# Mutating a minibinder against ribonuclease III

The target is ribonuclease III from Phaeosphaeriaceae.

Target sequence: MATQTIYINEAQFSACEAIINYTFTDKLLLLQALNATSLPISYAGKTHAFQKNDALAVLGDTRMDAVLCRWWWDMTSPRVKAHWTKMRLDKCGNSALVELGRELGLDKCVISNPGTTTVSDKMLATAVEAVLGAVYLDGEEGVLEGVLRGLGFGEHGYL

Starting binder sequence: NDDDRPLTPEERATLQVIREKLLGGEKIAKAGIAATEAAEAAVIAAGPTPTNIAILEMLYDILDALLKLKETLINTRQDVEDRLSN

The predicted pose of the binder on its target:
Amino acid sequence: MATQTIYINEAQFSACEAIINYTFTDKLLLLQALNATSLPISYAGKTHAFQKNDALAVLGDTRMDAVLCRWWWDMTSPRVKAHWTKMRLDKCGNSALVELGRELGLDKCVISNPGTTTVSDKMLATAVEAVLGAVYLDGEEGVLEGVLRGLGFGEHGYL
Amino acid sequence: NDDDRPLTPEERATLQVIREKLLGGEKIAKAGIAATEAAEAAVIAAGPTPTNIAILEMLYDILDALLKLKETLINTRQDVEDRLSN
């Protein structure tokens, strides 16, 4: 019945920021995006009761799709909806996000329960989406677009 | 709560069967996508007659549907795998 508290310091954010090449103005957004737990989190001398990152992941998923859909729209033509679907699946689908996250080491940045030995594919895909949602909230769409380009999202045969 | 509790042996066995069925579905969707892409290529090679353009539009609808089916199967399988990891 004892409740554990997770302790976080600035060094744990630096790895994620370096991977995505973006420094957050509001570090609490990043903390929330990396949070896959229901446990209290102690950061900068204060204890936070954040929800899991699921809501931020919804935002990130939506905004990521919007950015890529505009890139697809701006290609010359014809605009074939199945080509959009394939591009979205190849870049923004959960399997693609897991592959990217593990390759880049974002799985090591996820804040998980103390007993967790391996971050699951679902936890990692959710965290990647949540981080991108947090980027959108912290720096708006133009910043998100830049982050997505740096992560290779603009490299696809239909673009 | 219920998502965090340990699975019973019976529940674990059932989820393992479901995982295997979803993997089978992913393989079938992948094959359907490949077959539809091959048909697309053949129609393109036959030239842009009005009939062939109409056929391409139908093939693109089929391809779009199969890609979305594959996505749903993958996402559901990952949900099952996540539950099994508890």

All structures and binding effects here are predictions from computer models, not measurements.

## E81H

Binder E81, on helix 2, sits near another negative side chain, the target's D121. With histidine in its place, predicted affinity falls. The candidate has no reliable binding pose, so contacts cannot explain why removing an apparent repulsion hurts. The starting design stays.

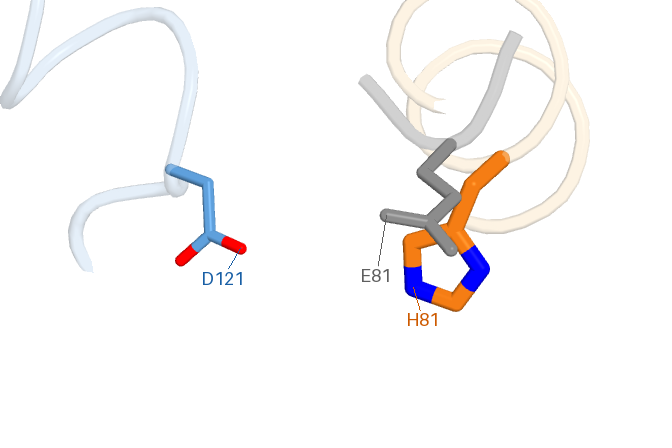
E81H beside target D121, with the old side chain in gray, the new one in orange and target residues in blue. In every panel, a dashed line is a polar contact in that particular model; only those that persist from model to model count as bonds in the text.

## K70L

K70, on binder helix 2, only grazes the target's L89. Leucine here makes the modelled interaction stronger. L70 packs against L89, and a nonpolar side chain probably suits that hydrophobic neighbor better than a charged one. K70L is carried forward in the best design so far.

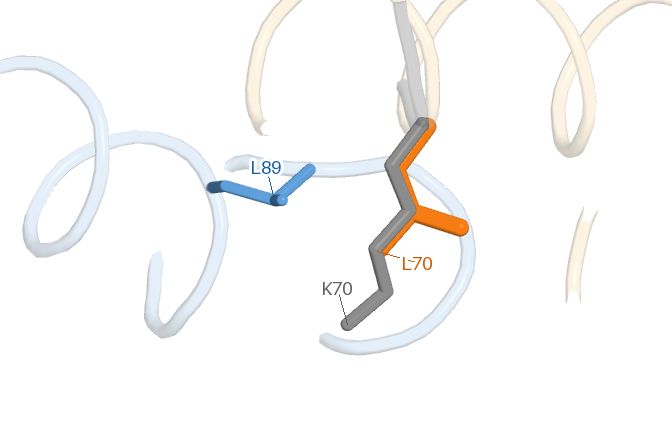
K70L with target L89.

## L67A+E71D

On binder helix 2, L67 rests against target T85 and K86, while E71 forms a salt bridge with target R88 and touches L89. Shortening both leaves predicted affinity about the same, and neither mutation is kept.

D71 retains the glutamate's contacts, but A67 reaches only T85. Elsewhere, binder I33 meets target K86 and binder E37 hydrogen-bonds to target Y158. Binder D64 stops packing against target K81, which now has binder K68's like charge nearby. These gains and losses may cancel.

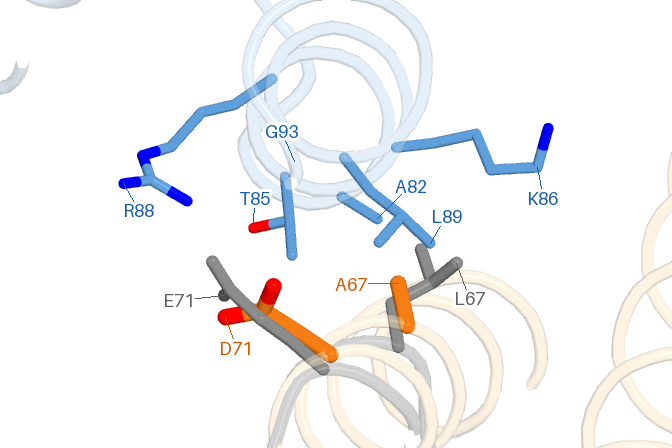
L67A+E71D with target A82, T85, K86, R88, L89 and G93.

## E40N+D79W

Binder E40, on helix 1, hydrogen-bonds to target H83. D79, on helix 2, packs against target K122 and pairs with its charge. The modelled interaction weakens when both are replaced.

N40 has no lasting contact, W79 touches K122 without a salt bridge, and binder E37 loses its bridge to target K86. The lost polar contacts are a plausible cause, though the cost cannot be assigned to either mutation.

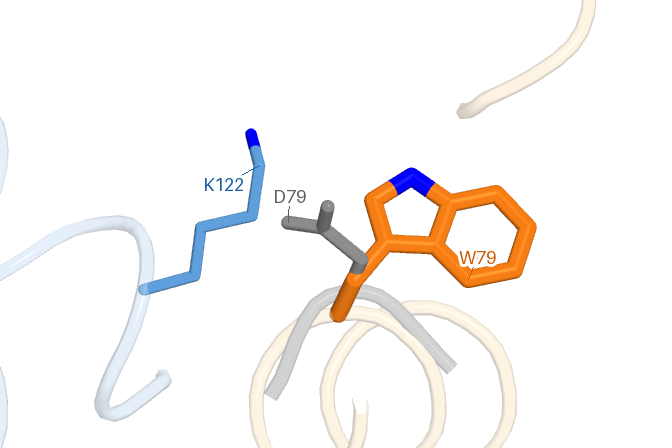
D79W with target K122.

## E40K

This candidate puts a positive charge on binder E40, the hydrogen-bond partner of target H83. Predicted affinity drops, and no dependable pose emerges. Lysine cannot accept a hydrogen bond as glutamate does, which may be the problem.

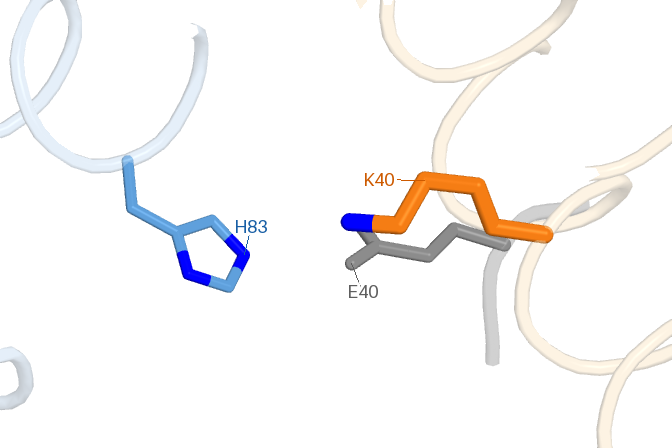
E40K with target H83.

## L67A

Binder L67, which lies against target T85 and K86, now becomes alanine on its own. There is little change in the modelled interaction, and leucine stays. A67 keeps T85 and loses K86, with the same shifts at binder I33, E37, D64 and K68 as in L67A+E71D. I33 may compensate by taking over the packing against K86.

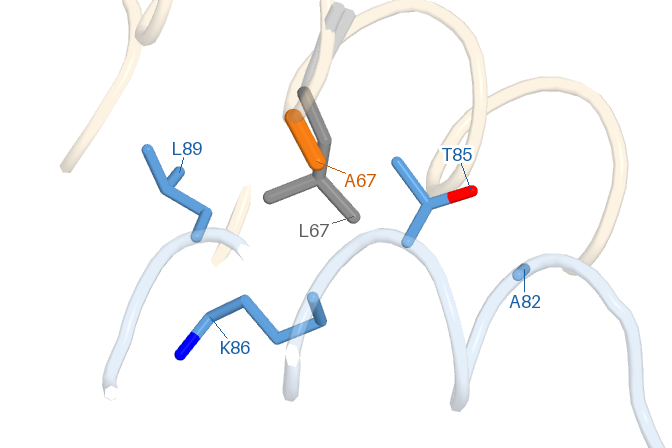
L67A with target A82, T85, K86 and L89.

## E71D

Binder E71, paired with target R88 and touching L89, is shortened by one carbon. Predicted affinity holds steady, and the mutation is not adopted. Aspartate preserves both contacts, suggesting that either acid can reach the arginine.

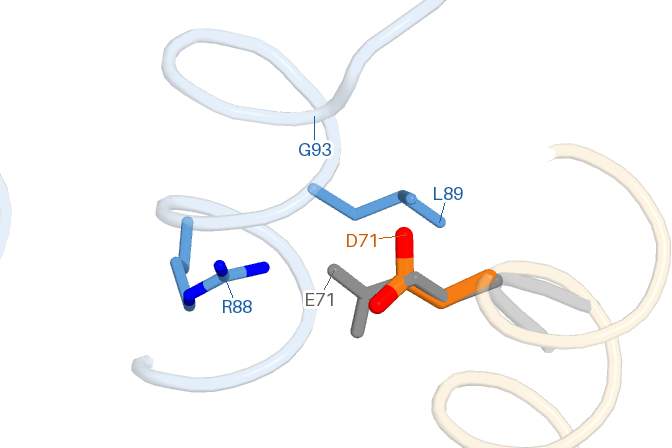
E71D with target R88, L89 and G93.

## L63V+D82Q

On binder helix 2, L63 contacts target A82, while D82 hydrogen-bonds to target S120 and leans on K122. Together, the mutations weaken the modelled interaction.

V63 and Q82 keep those contacts, but helix 1 loses the links from binder E37 to target K86 and from binder E40 to target H83. The cost may therefore arise away from the mutated sites, with either mutation or both responsible.

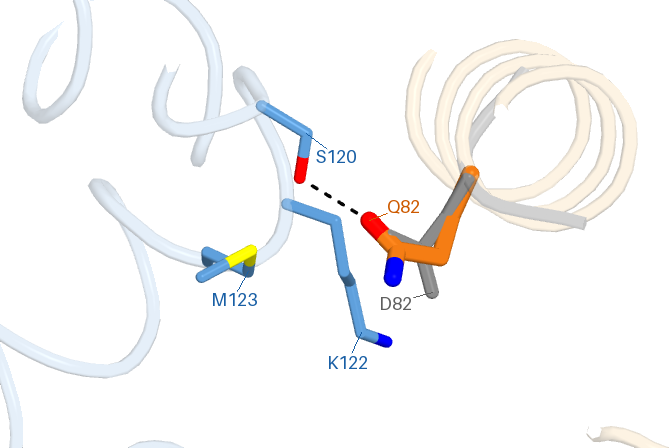
D82Q with target S120, K122 and M123.

## L67Q

Glutamine brings a polar amide to binder position 67, where leucine packs against target T85 and K86. Predicted affinity falls sharply, and the binder cannot be placed with confidence. Since alanine is tolerated, polarity is the likelier problem than the loss of leucine's bulk: burying an amide is costly without hydrogen-bond partners.

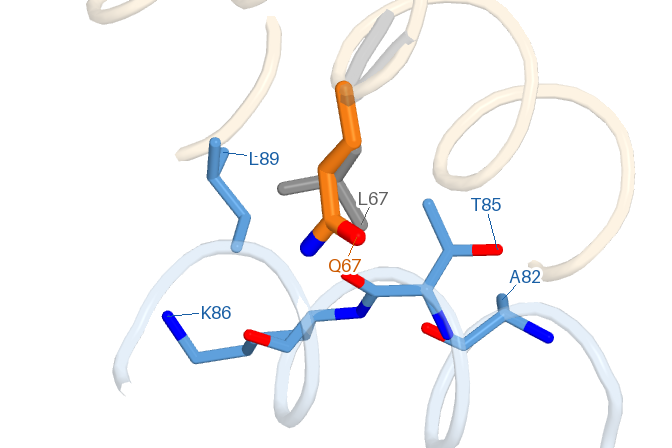
L67Q, laid onto the earlier design's pose, with target A82, T85, K86 and L89.

## E40D

Here binder E40, hydrogen-bonded to target H83, keeps its charge but is shortened. The result is a weaker modelled interaction. D40 makes no persistent contact with the target. Taken with the asparagine and lysine candidates, this suggests that H83 needs a hydrogen-bond acceptor with glutamate's reach.

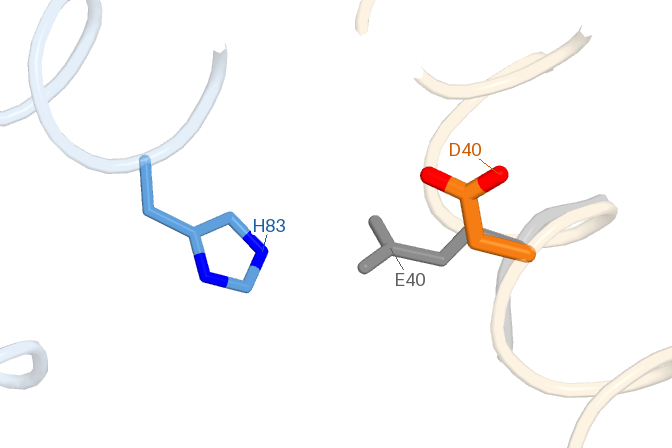
E40D with target H83.

## E37K

E37, on binder helix 1, forms a salt bridge with target K86. Reversing its charge lowers predicted affinity. The pose is uncertain, but a lysine facing another lysine would plausibly turn attraction into repulsion.

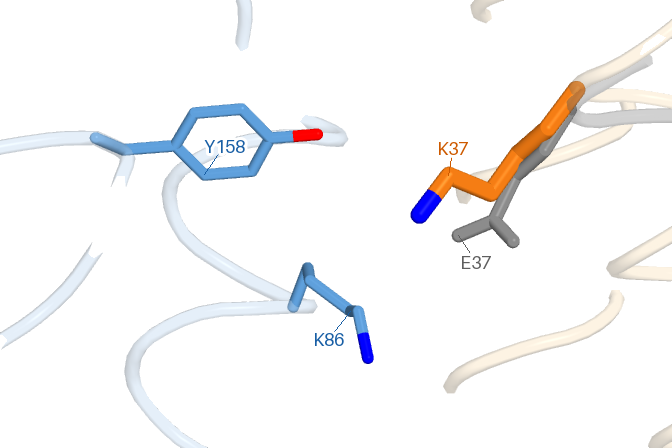
E37K with target K86 and Y158.

## E81H with K70L in place

Binder E81, still near target D121, is again changed to histidine, now in the design carrying K70L. The modelled interaction becomes much weaker, and again no trustworthy pose is found. Both backgrounds favor glutamate, for reasons the contacts do not reveal.

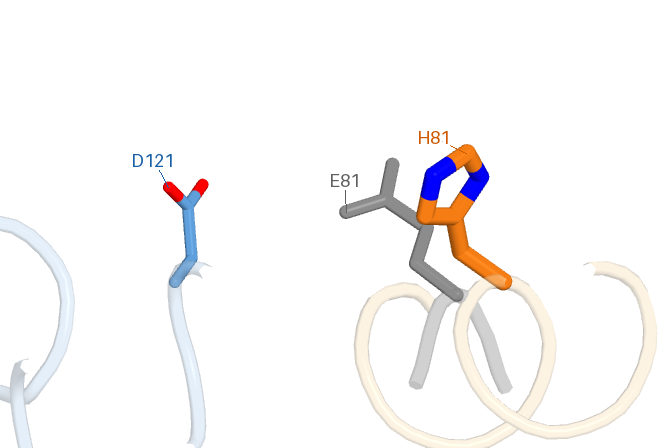
E81H with target D121.

## Q78L

Q78, on binder helix 2, packs against target D121. With leucine there, predicted affinity rises substantially. L78 keeps that contact and also packs against target N94. Both neighbors are polar, but leucine probably fits against their carbon atoms while sparing the cost of stripping water from an amide. Q78L joins K70L in the best design so far.

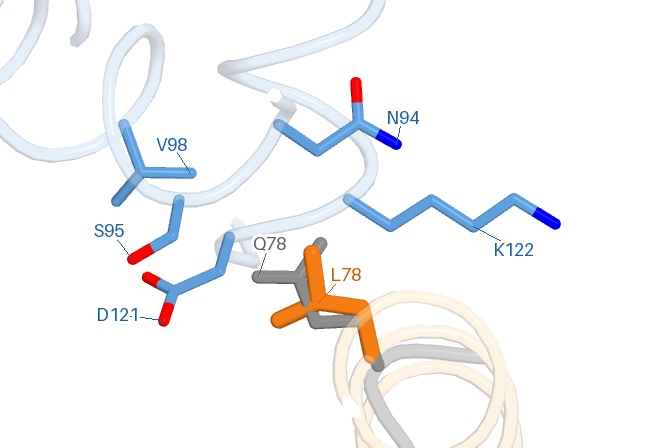
Q78L with target N94, S95, V98, D121 and K122.

## I44K+D82H

I44, on binder helix 1, has no stable target contact, while binder D82 hydrogen-bonds to target S120 and touches K122. Changing both leaves the modelled interaction essentially unchanged.

K44 just brushes target H83. H82 keeps the aspartate's contacts and adds packing against target M123, but this brings no net benefit here, and the pair is set aside.

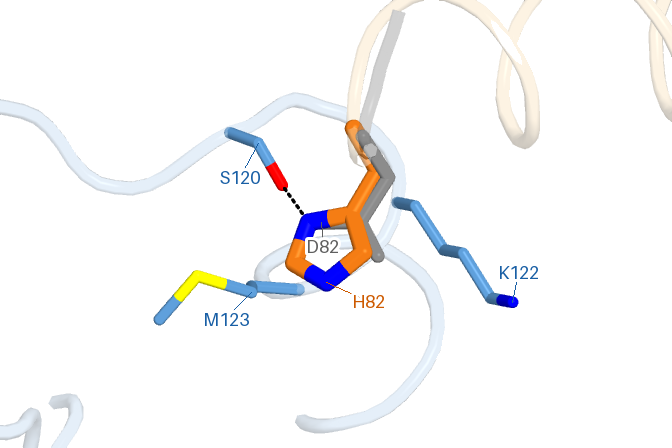
D82H with target S120, K122 and M123.

## D64L

D64, on binder helix 2, packs against target K81 and A82 and hydrogen-bonds to T85. Predicted affinity is about level after the change to leucine, so aspartate stays.

L64 packs against the same residues, without the hydrogen bond. Binder I33 gains contact with target K86 and binder E37 bonds to target Y158, while binder D79 stops packing against target K122. Nonpolar contact seems to offset the lost bond.

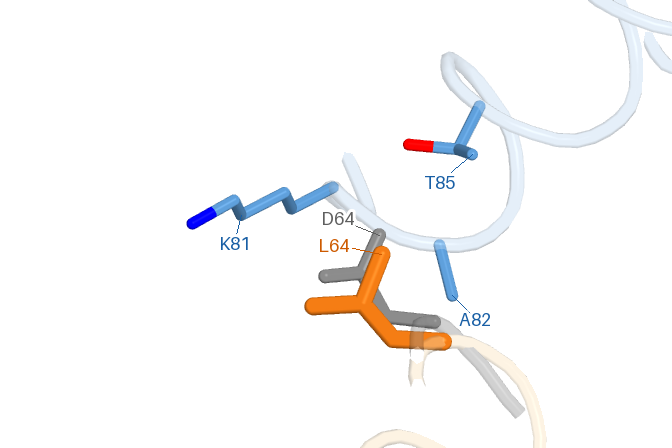
D64L with target K81, A82 and T85.

## I44K+T51E

Neither binder I44, on helix 1, nor T51, on helix 2, is in regular contact with the target. Giving both a charge makes no real difference to predicted affinity, and neither is retained. K44 skims target H83 and E51 forms no lasting contact, so both probably lie too far out to matter much.

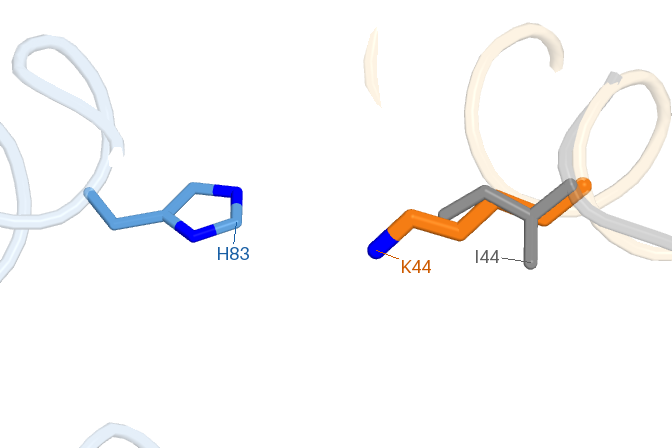
I44K with target H83.

## E57Q+D82H

On binder helix 2, E57 has no consistent target partner, while D82 hydrogen-bonds to target S120 and rests on K122. With both mutations, the modelled interaction gets stronger, and the pair is kept.

Q57 still lacks a partner, while H82 holds S120 and K122 and extends to target M123. The ring's added packing may help, as may the removal of negative charge. However, H82 makes the same contacts alongside I44K without a gain, and neither mutation is tested alone, so the credit belongs to the pair.

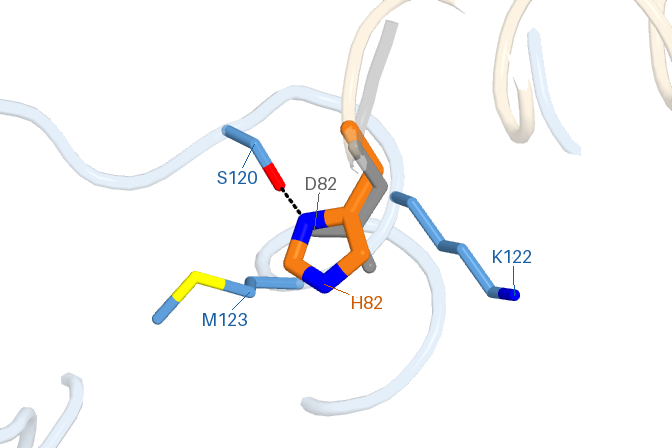
D82H with target S120, K122 and M123.

## The final design

The best design overall carries E57Q+K70L+Q78L+D82H. Its predicted affinity is far higher than the starting design's, and its interface is modelled with confidence.

Final binder sequence: NDDDRPLTPEERATLQVIREKLLGGEKIAKAGIAATEAAEAAVIAAGPTPTNIAILQMLYDILDALLKLLETLINTRLDVEHRLSN

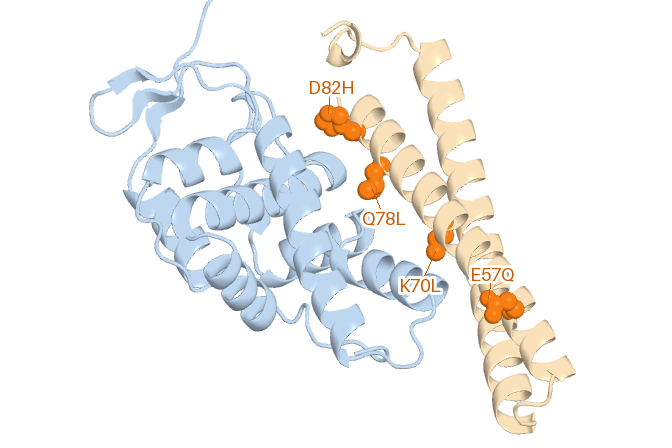
The final complex, with the target in pale blue, the binder in pale orange and side chains that differ from the start as orange spheres.

## What this target wants from a binder

The predictions favor nonpolar packing along binder helix 2: leucine at 78 against target N94 and D121, leucine at 70 against target L89, and leucine or alanine at 67 against target T85. Binder Y60, L63 and I74 add packing against target V80, A82 and S95, respectively.

Around this packing, they favor glutamate at binder 37 for target K86, glutamate at 40 for target H83, and either acid at 71 for target R88. Binder N75 and D79 make polar contacts with target N94 and K122, though neither is tested alone. Position 64 accepts aspartate or leucine, and histidine at 82, facing target S120, K122 and M123, is favored in combination with Q57.

The predictions argue against glutamine at binder 67, lysine at 37 or 40, a shorter side chain at 40, and histidine at 81, even though the glutamate there sits beside a like charge.